# A nanobody against sdz-33

A single arginine stands out in the largely hydrophobic binding site of sdz-33, an F-box associated domain-containing protein from Caenorhabditis elegans. None of these nanobodies has been made or tested; structures and binding effects alike are predictions.

Target: MATVPFPILCLPDFVLQKSLKLMGVVEHLCLSILSKNIKQLIATLKGYPKCFSFKFVPFTSLTVVGERFKHFSFRFDIDESSQNANLRSYTDEGTYITLTVPGFTVKHWIEHVAYVLCRNNSIKLVLWEPNIDEVYEIVKDMRTVEVVIVSSEIQSCHLLKLFPSLRYLGVYKAPISAQILTYNLLHLEVKTKVTLNDILISNCSNFSISGNDVSDKELNFFMRSWIKGSNPRLTKFYIRNSLRVRDPYLETVLFQNIDYIETHKKIYWRTFEISRPDGTKADVMWDPLYNSYFNMTVQH

Starting nanobody: QVQLVESGGGLVQPGGSLRLSCAASGFTFSSSAMTWVRQAPGKGPEWIAVISSSGSTMRTDSTKGRFTISRDNAKNTLYLQMTSLKPEDTALYYCAKGLPWSGTYMDYRGPGTQVTVSS

Predicted complex (target, then binder):
Amino acid sequence: MATVPFPILCLPDFVLQKSLKLMGVVEHLCLSILSKNIKQLIATLKGYPKCFSFKFVPFTSLTVVGERFKHFSFRFDIDESSQNANLRSYTDEGTYITLTVPGFTVKHWIEHVAYVLCRNNSIKLVLWEPNIDEVYEIVKDMRTVEVVIVSSEIQSCHLLKLFPSLRYLGVYKAPISAQILTYNLLHLEVKTKVTLNDILISNCSNFSISGNDVSDKELNFFMRSWIKGSNPRLTKFYIRNSLRVRDPYLETVLFQNIDYIETHKKIYWRTFEISRPDGTKADVMWDPLYNSYFNMTVQH
Amino acid sequence: QVQLVESGGGLVQPGGSLRLSCAASGFTFSSSAMTWVRQAPGKGPEWIAVISSSGSTMRTDSTKGRFTISRDNAKNTLYLQMTSLKPEDTALYYCAKGLPWSGTYMDYRGPGTQVTVSS
Repeated sequence: MATVPFPILCLPDFVLQKSLKLMGVVEHLCLSILSKNIKQLIATLKGYPKCFSFKFVPFTSLTVVGERFKHFSFRFDIDESSQNANLRSYTDEGTYITLTVPGFTVKHWIEHVAYVLCRNNSIKLVLWEPNIDEVYEIVKDMRTVEVVIVSSEIQSCHLLKLFPSLRYLGVYKAPISAQILTYNLLHLEVKTKVTLNDILISNCSNFSISGNDVSDKELNFFMRSWIKGSNPRLTKFYIRNSLRVRDPYLETVLFQNIDYIETHKKIYWRTFEISRPDGTKADVMWDPLYNSYFNMTVQH
Repeated sequence: QVQLVESGGGLVQPGGSLRLSCAASGFTFSSSAMTWVRQAPGKGPEWIAVISSSGSTMRTDSTKGRFTISRDNAKNTLYLQMTSLKPEDTALYYCAKGLPWSGTYMDYRGPGTQVTVSS
């Protein structure tokens, strides 16, 4: 008499749901295209990830961020004549698998992954050389969109027209435009070159800059301008300098013509307080040993 | 009782093509996922392609896209179209009912059809 192993697709929904909770993102994606019942069940599970990335032409990839910030990357194989697309993924055993759904384009795959894996109020898109109109068509029915543009000469006005409620924007390799800098973002993250003037005209609440070398003289000018009322929406300003070791910021240069109180002094960081005439205060902190960062947080 | 009978194997030169068939009976074919598995001499079984009842497919990259799984639900028949065949594709090819990681496909498989690609 043949012994029948316990097949996952024949389980009662309660037992099947428990088995699915033990599986990873790749297994969920694979099963979601093989059974409509399993697709719906996976979509009801509490999902993590929130992050997609795709890169248009010559190829498009999808990255899913799962629990504990694990990254799972998939590559689209696109039939140029039909625009049908297959997904390729690695298994834990080192074998590539190819997933095919009849009639699926890249757009269908992104919508499917979002439906199955990303059921939160927000979707984070990491765009690499995007077609902005195609991105809009995918996400226009989603609740909240956070956008990061990694590598592109993207039209800033077009992006802002399509996403008027945008709260978070990252610009990693593309030039930053004045329209982006002056937009009322909650958070702006920049990993491309910015000037002192770019900082002074910015209107975001939280401004994060990496890969730039801003001098103590430039920071002194910025802080004096802030004391006079510049950057009125700013609550947090953070710079990670690109050089790991450099001459430390000189306290006498950094705070020239600025009244301040040193509030904390440790080997790895020092904290100071500065004030506007109206009594608004900000905490300033920097790395005196390696000069690797500068931070200013406005007390509101 | 589940019955699966493979056909269409044989001897073929490198670069050639074959179409394998699997005739199914004894279950509702149109509602079942189906799998092709191969076993080369002295090696363990290797699943190579899966097709759902709705026509969605999953395949290993070991065949480099040269093999295409399909089904005809009206004829209760599963197919494997093989192209650009290579000597390393020499194996006994089976069809199986179900998914390869479920553990059930070994209990619901046919006797297989031999594919030999001469070098």

Numbering is sequential along each chain. Mutations are always in the binder, and residues written like Arg88 are the target's unless marked otherwise.

Initially, binder Asp61 forms a salt bridge with Arg88, while binder positions 57, 59 and 61 make backbone hydrogen bonds with a target strand at Thr100, Thr98 and Tyr96.

## CDR3 and the target's N-terminal segment

Candidate 1 mutates glycine 55 to isoleucine, threonine 104 to valine and aspartate 107 to valine. The glycine grazes Pro102, the threonine grazes Pro5 and Pro7, and the aspartate has no stable contact. Together they may render the binder less potent than the start. The new side chains reach Pro102 and Val4 through Phe6, but binder Ser56 loses its packing against Ile33, possibly outweighing those additions.

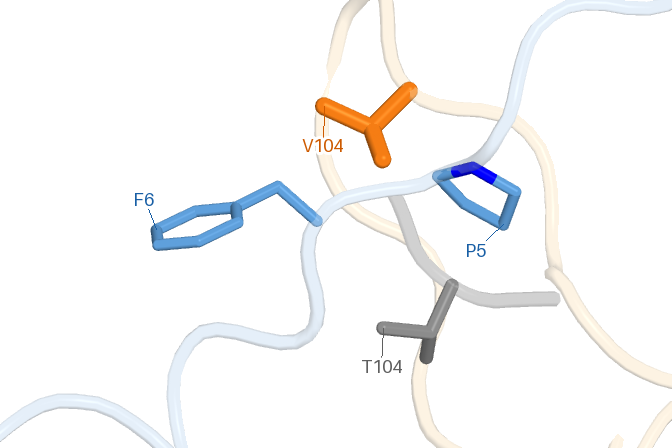
Threonine 104 to valine beside Pro5 and Phe6, with the old side chain gray, the new orange and target residues blue. These views use one predicted model apiece and draw its polar contacts as dashes; the text counts only contacts that most of the models share.

Candidate 2 mutates serine 102 to tryptophan and threonine 104 to isoleucine; the serine rests on Pro7, which the threonine only brushes. Our model estimates unchanged binding, so the start remains the running best. The tryptophan reaches Phe6, Ile8, Met23 and Leu31, and the isoleucine meets Pro7. Contacts lost elsewhere with Ile97 and Leu9 may offset this.

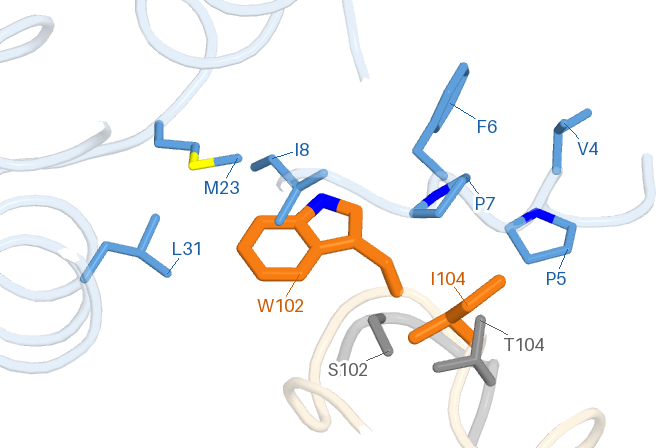
Serine 102 to tryptophan and threonine 104 to isoleucine, with Phe6, Pro7, Ile8, Met23 and Leu31.

Candidate 3 mutates serine 54 to glycine, leucine 99 to valine and threonine 104 to serine. The leucine lies against Leu9, while the others skim target prolines. Engineered into the running best, the mutations tighten predicted binding and are kept. The valine retains Leu9 and the new serine settles on Pro7. Smaller side chains may fit more easily, though the contacts hardly change.

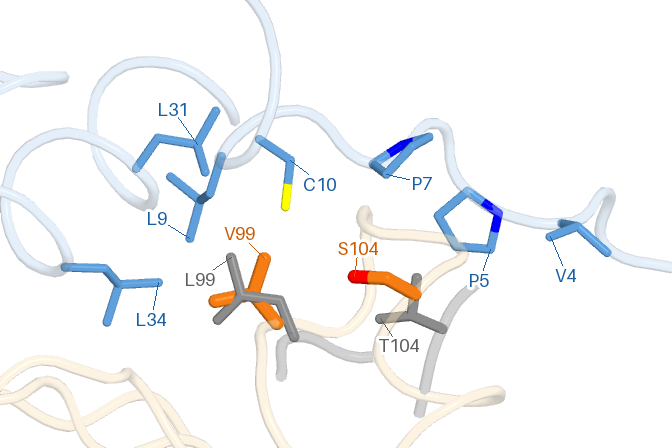
Leucine 99 to valine and threonine 104 to serine, with Pro7, Leu9, Leu31 and Leu34.

Candidate 4 mutates valine 99 to serine, serine 102 to tyrosine and serine 104 to glutamate. These positions respectively touch Leu9, brush Phe6 through Ile8, and touch Pro7. The variant's predicted grip is far looser than before, and it is dropped. No reliable pose emerges; polar groups at 99 and 104 may be poorly accommodated in this combination.

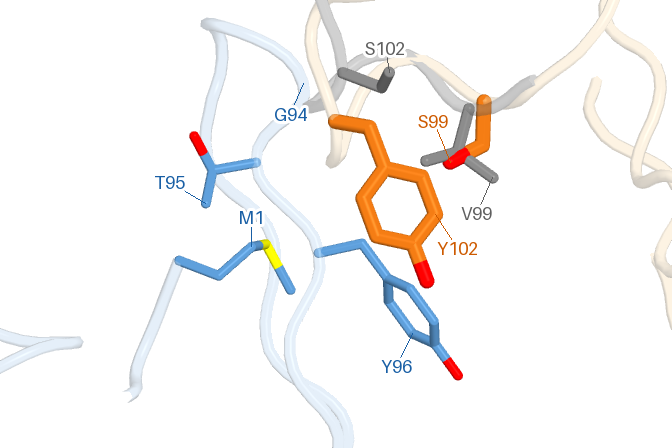
Serine 102 to tyrosine and valine 99 to serine, with Met1, Gly94, Thr95 and Tyr96.

Candidate 5 mutates alanine 33 to valine and serine 104 to tyrosine. The alanine has no stable partner, and the serine contacts Pro7. Predicted verdict: a gain, and both carry forward. The valine reaches Leu9 while the tyrosine holds no contact, suggesting that added hydrophobic packing from CDR1 helps, although neither mutation is tried alone.

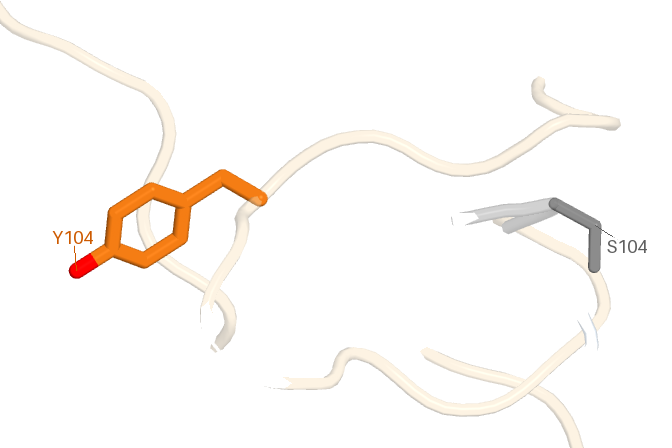
Serine 104 to tyrosine, with no target residue close enough to draw.

Candidate 6 mutates lysine 97 to arginine, tyrosine 104 to aspartate and methionine 106 to phenylalanine, all at positions without lasting contacts. These may leave the binder about as potent as the running best, which stays. The aspartate hydrogen-bonds to the backbone of Phe6 and Ile8, perhaps only repaying the cost of shedding water.

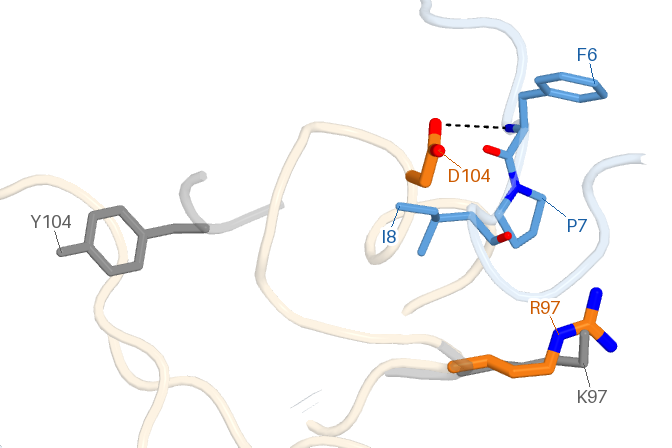
Tyrosine 104 to aspartate and lysine 97 to arginine, with Phe6, Pro7 and Ile8.

## CDR2 and the target strand

Candidate 7 mutates valine 33 to tryptophan, serine 56 to valine, arginine 59 to threonine, tyrosine 105 to methionine and aspartate 107 to isoleucine. The old valine touches Leu9, the serine and arginine hydrogen-bond to the backbones of Ile33 and Thr98, and the others have little or no contact. Our model estimates greatly diminished binding, and the set is discarded. The binder cannot be placed reliably; crowding at 33 or loss of the serine hydroxyl could be responsible.

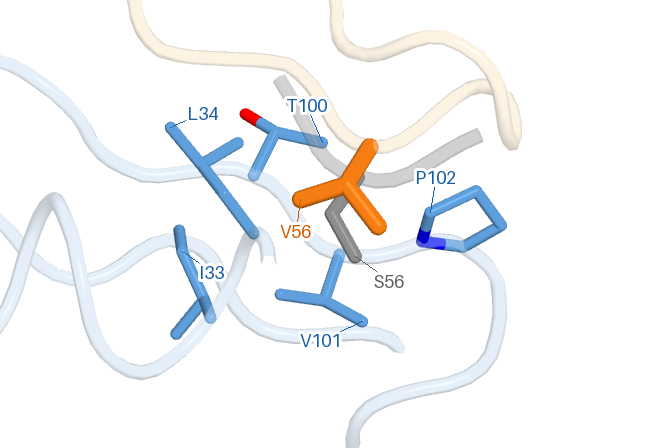
Serine 56 to valine, with target Ile33, Leu34 and Val101.

Candidate 8 mutates valine 50 to threonine, methionine 58 to phenylalanine and tyrosine 104 to aspartate. The valine sits against Leu34, the methionine against Cys30 and Leu99, and the tyrosine is free. Built into the running best, these sharply loosen predicted binding and are dropped. No trustworthy pose remains. A rigid ring may not fit where flexible methionine does, and a hydroxyl may suit Leu34 poorly.

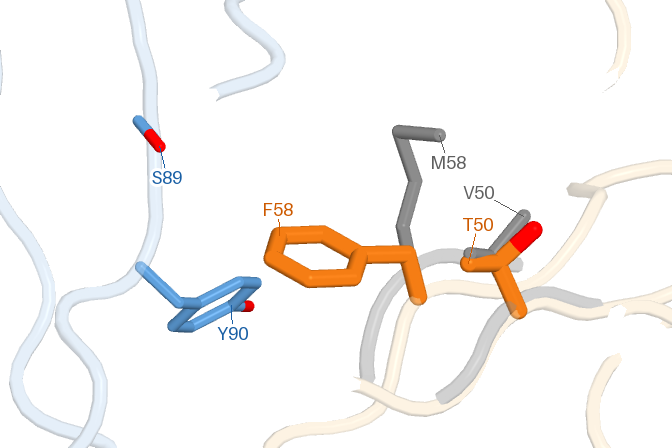
Methionine 58 to phenylalanine and valine 50 to threonine, with Ser89 and Tyr90.

## CDR3 and the target helices

Candidate 9 mutates serine 102 to phenylalanine and tyrosine 104 to aspartate, where neither old residue has a steady partner. The modelled grip is no tighter or looser than before, so the running best stands. The ring nestles among Ile8, Leu16, Met23 and Leu31, but the binder shifts and loses contacts with Leu9, plausibly an even trade.

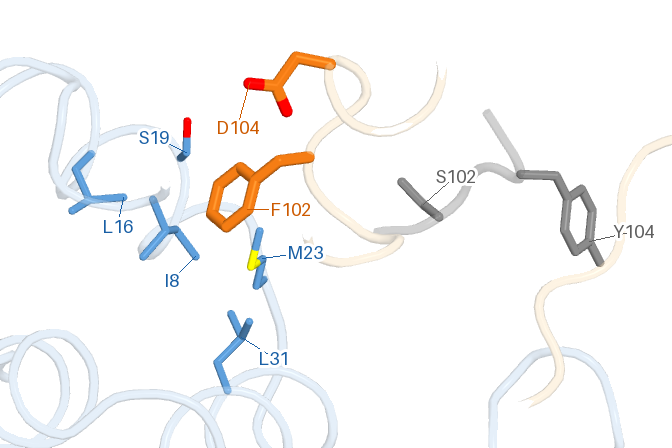
Serine 102 to phenylalanine and tyrosine 104 to aspartate, with Ile8, Leu16, Met23 and Leu31.

Candidate 10 mutates serine 102 to leucine, glycine 103 to alanine and tyrosine 104 to aspartate, all previously unengaged. Predicted verdict: neutral, and nothing is kept. The leucine finds Leu16, but the pose again shifts at the expense of Leu9, which may cancel any benefit.

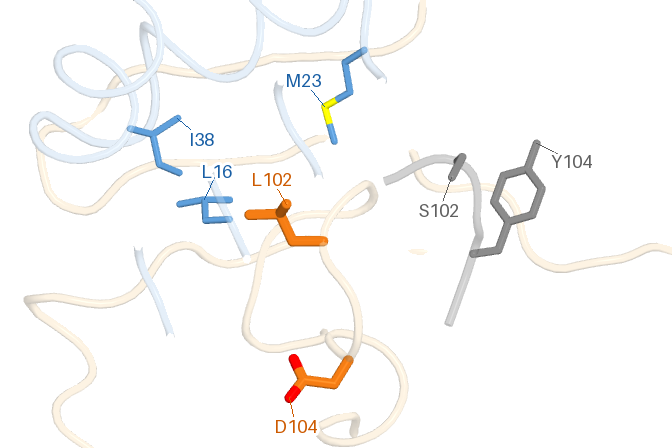
Serine 102 to leucine and tyrosine 104 to aspartate, with Leu16, Met23 and Ile38.

Candidate 11 mutates valine 33 to isoleucine, serine 53 to glutamate, serine 102 to phenylalanine, glycine 103 to arginine and tyrosine 104 to aspartate. Only the valine has a steady partner, Leu9. The set may render the binder slightly more potent, and it becomes the running best. The isoleucine meets Leu34, the phenylalanine Ile8 and Met23, and the aspartate Pro5, while binder Val99 moves from Leu9 to Leu31. Fuller coverage of the hydrophobic helix is a possible reason.

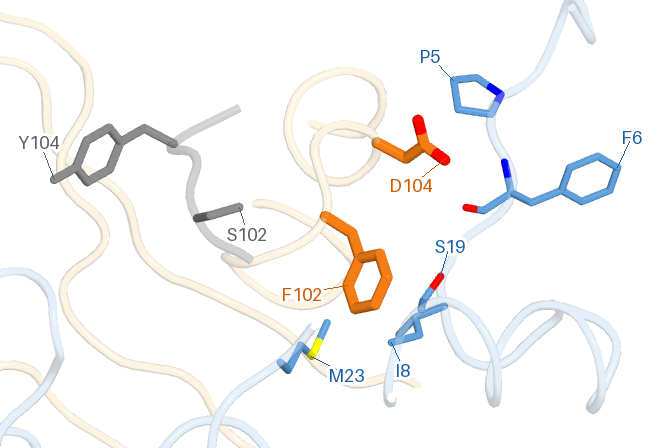
Serine 102 to phenylalanine and tyrosine 104 to aspartate, with Pro5, Ile8 and Met23.

Candidate 12 mutates glutamate 53 to serine and arginine 103 to glutamine, removing two charges without stable target partners. Our model estimates no real change in binding, and neither is adopted. The replacements also stay unengaged, so these charges seem dispensable. Elsewhere, new N-terminal contacts may balance losses that include the Arg88 salt bridge.

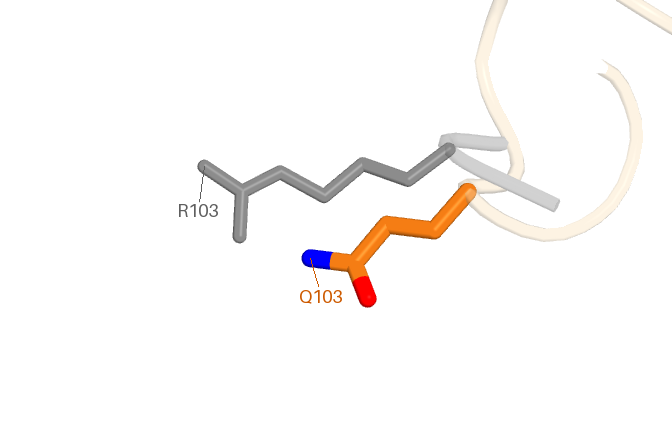
Arginine 103 to glutamine, with no target residue close enough to draw.

Candidate 13 mutates glutamate 53 to serine, valine 99 to isoleucine and tyrosine 105 to tryptophan. Only the valine contacts the target, at Leu31. Engineered into the running best, the mutations preserve predicted binding and are not retained. The isoleucine keeps Leu31 and the tryptophan reaches Pro7, but the pose shifts and binder Trp47 leaves Ile97, perhaps offsetting the additions.

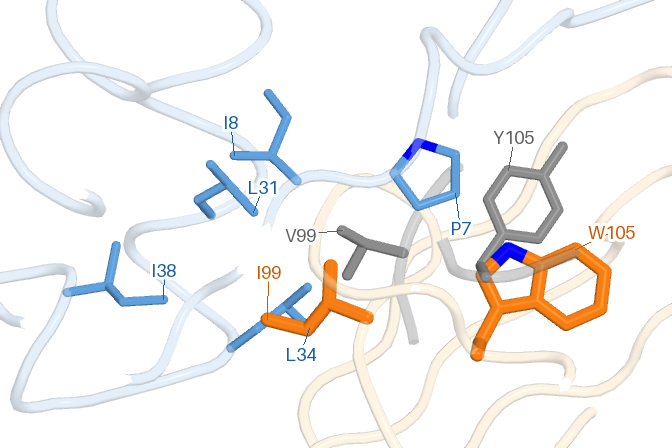
Valine 99 to isoleucine and tyrosine 105 to tryptophan, with Pro7, Leu31 and Leu34.

## Across the strand and the neighboring helix

Candidate 14 mutates serine 56 to arginine, threonine 57 to asparagine and tryptophan 101 to phenylalanine. The first two bond to the backbones of Ile33 and Thr100, and the tryptophan covers Glu27, Cys30 and Leu31. The computed grip is far looser than before, and the variant is dropped. All those contacts survive, so they do not explain the loss.

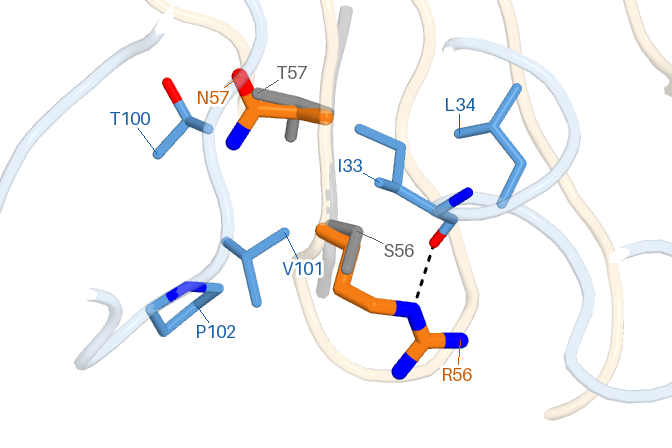
Serine 56 to arginine and threonine 57 to asparagine, with target Ile33, Thr100 and Val101.

Candidate 15 mutates glycine 54 to methionine, arginine 59 to tyrosine and tryptophan 101 to asparagine. The glycine grazes Pro102, the arginine pairs with Thr98, and the tryptophan lies on the helix. Predicted verdict: a large loss, leaving the running best unchanged. There is no dependable pose; stripping a broad ring from the helix is one plausible cause.

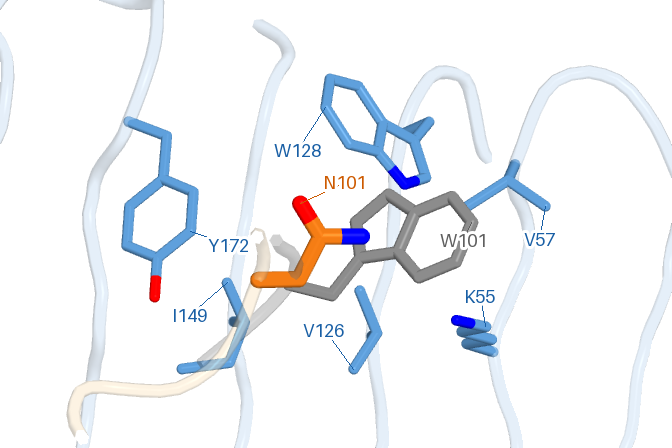
Tryptophan 101 to asparagine, with target Val57, Trp128 and Tyr172.

Candidate 16 mutates glutamate 53 to serine, valine 99 to isoleucine and methionine 106 to phenylalanine. The valine touches Leu31, and the others lack steady contacts. These may leave the binder as potent as the running best, which stays. The isoleucine spans Leu9, Leu31 and Leu34, but binder Trp101 loses Leu31, so packing may simply be redistributed.

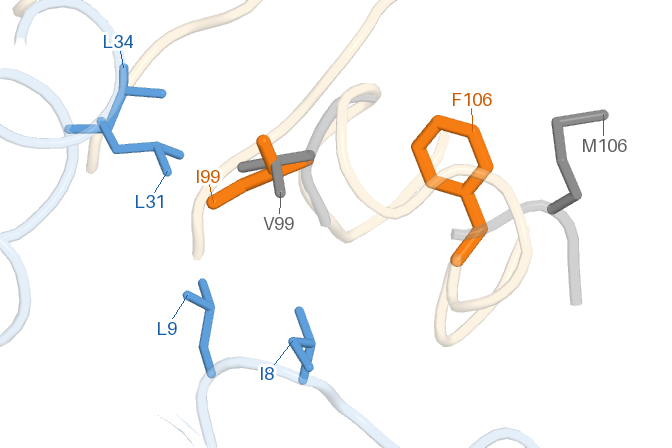
Valine 99 to isoleucine and methionine 106 to phenylalanine, with Ile8, Leu9, Leu31 and Leu34.

Candidate 17 mutates glutamate 53 to serine, threonine 60 to valine and valine 99 to isoleucine. The glutamate is free, the framework threonine brushes Thr95 and Tyr96, and the old valine touches Leu31. Our model estimates slightly boosted binding, and all three are kept. Position 60 now rests on Thr95, while 99 retains Leu31. The other two mutations also occur in neutral candidates, which points to position 60 without isolating it.

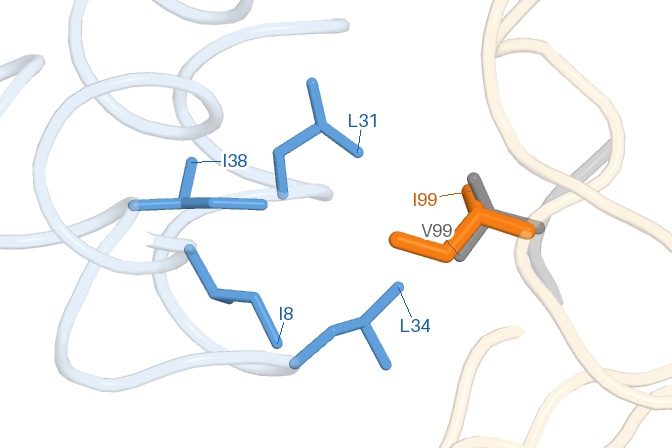
Valine 99 to isoleucine, with Ile8, Leu31, Leu34 and Ile38.

## The whole interface

Candidate 17 is the overall best, predicted to bind far better than the start.

Final nanobody: QVQLVESGGGLVQPGGSLRLSCAASGFTFSSSIMTWVRQAPGKGPEWIAVISSGGSTMRVDSTKGRFTISRDNAKNTLYLQMTSLKPEDTALYYCAKGIPWFRDYMDYRGPGTQVTVSS

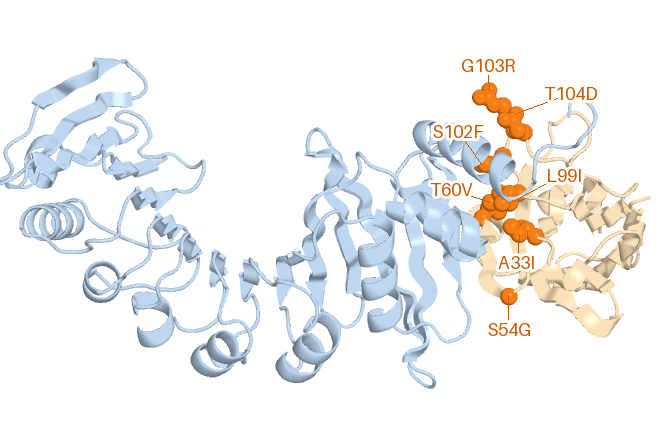
The final complex, with the target pale blue, the binder pale orange and side chains that differ from the start as orange spheres.

The predictions favor a binder that pairs its backbone with the target strand at positions 57, 59 and 61. Around that pairing, they favor serine at 56, flexible methionine at 58, probably valine at 60, and aspartate at 61 facing Arg88. Against Leu31 and Leu34 they favor aliphatic side chains at binder positions 33, 50 and 99, with tryptophan at 101. Phenylalanine at 102 fits by Met23, though extra contacts there do not reliably help, and positions 53, 103 and 104 tolerate variety.

The changes to avoid are replacements at binder positions 56 through 59 or 101, polar residues at 50 or 99, and tryptophan at 33. Each accompanies a large predicted loss, though always alongside other mutations.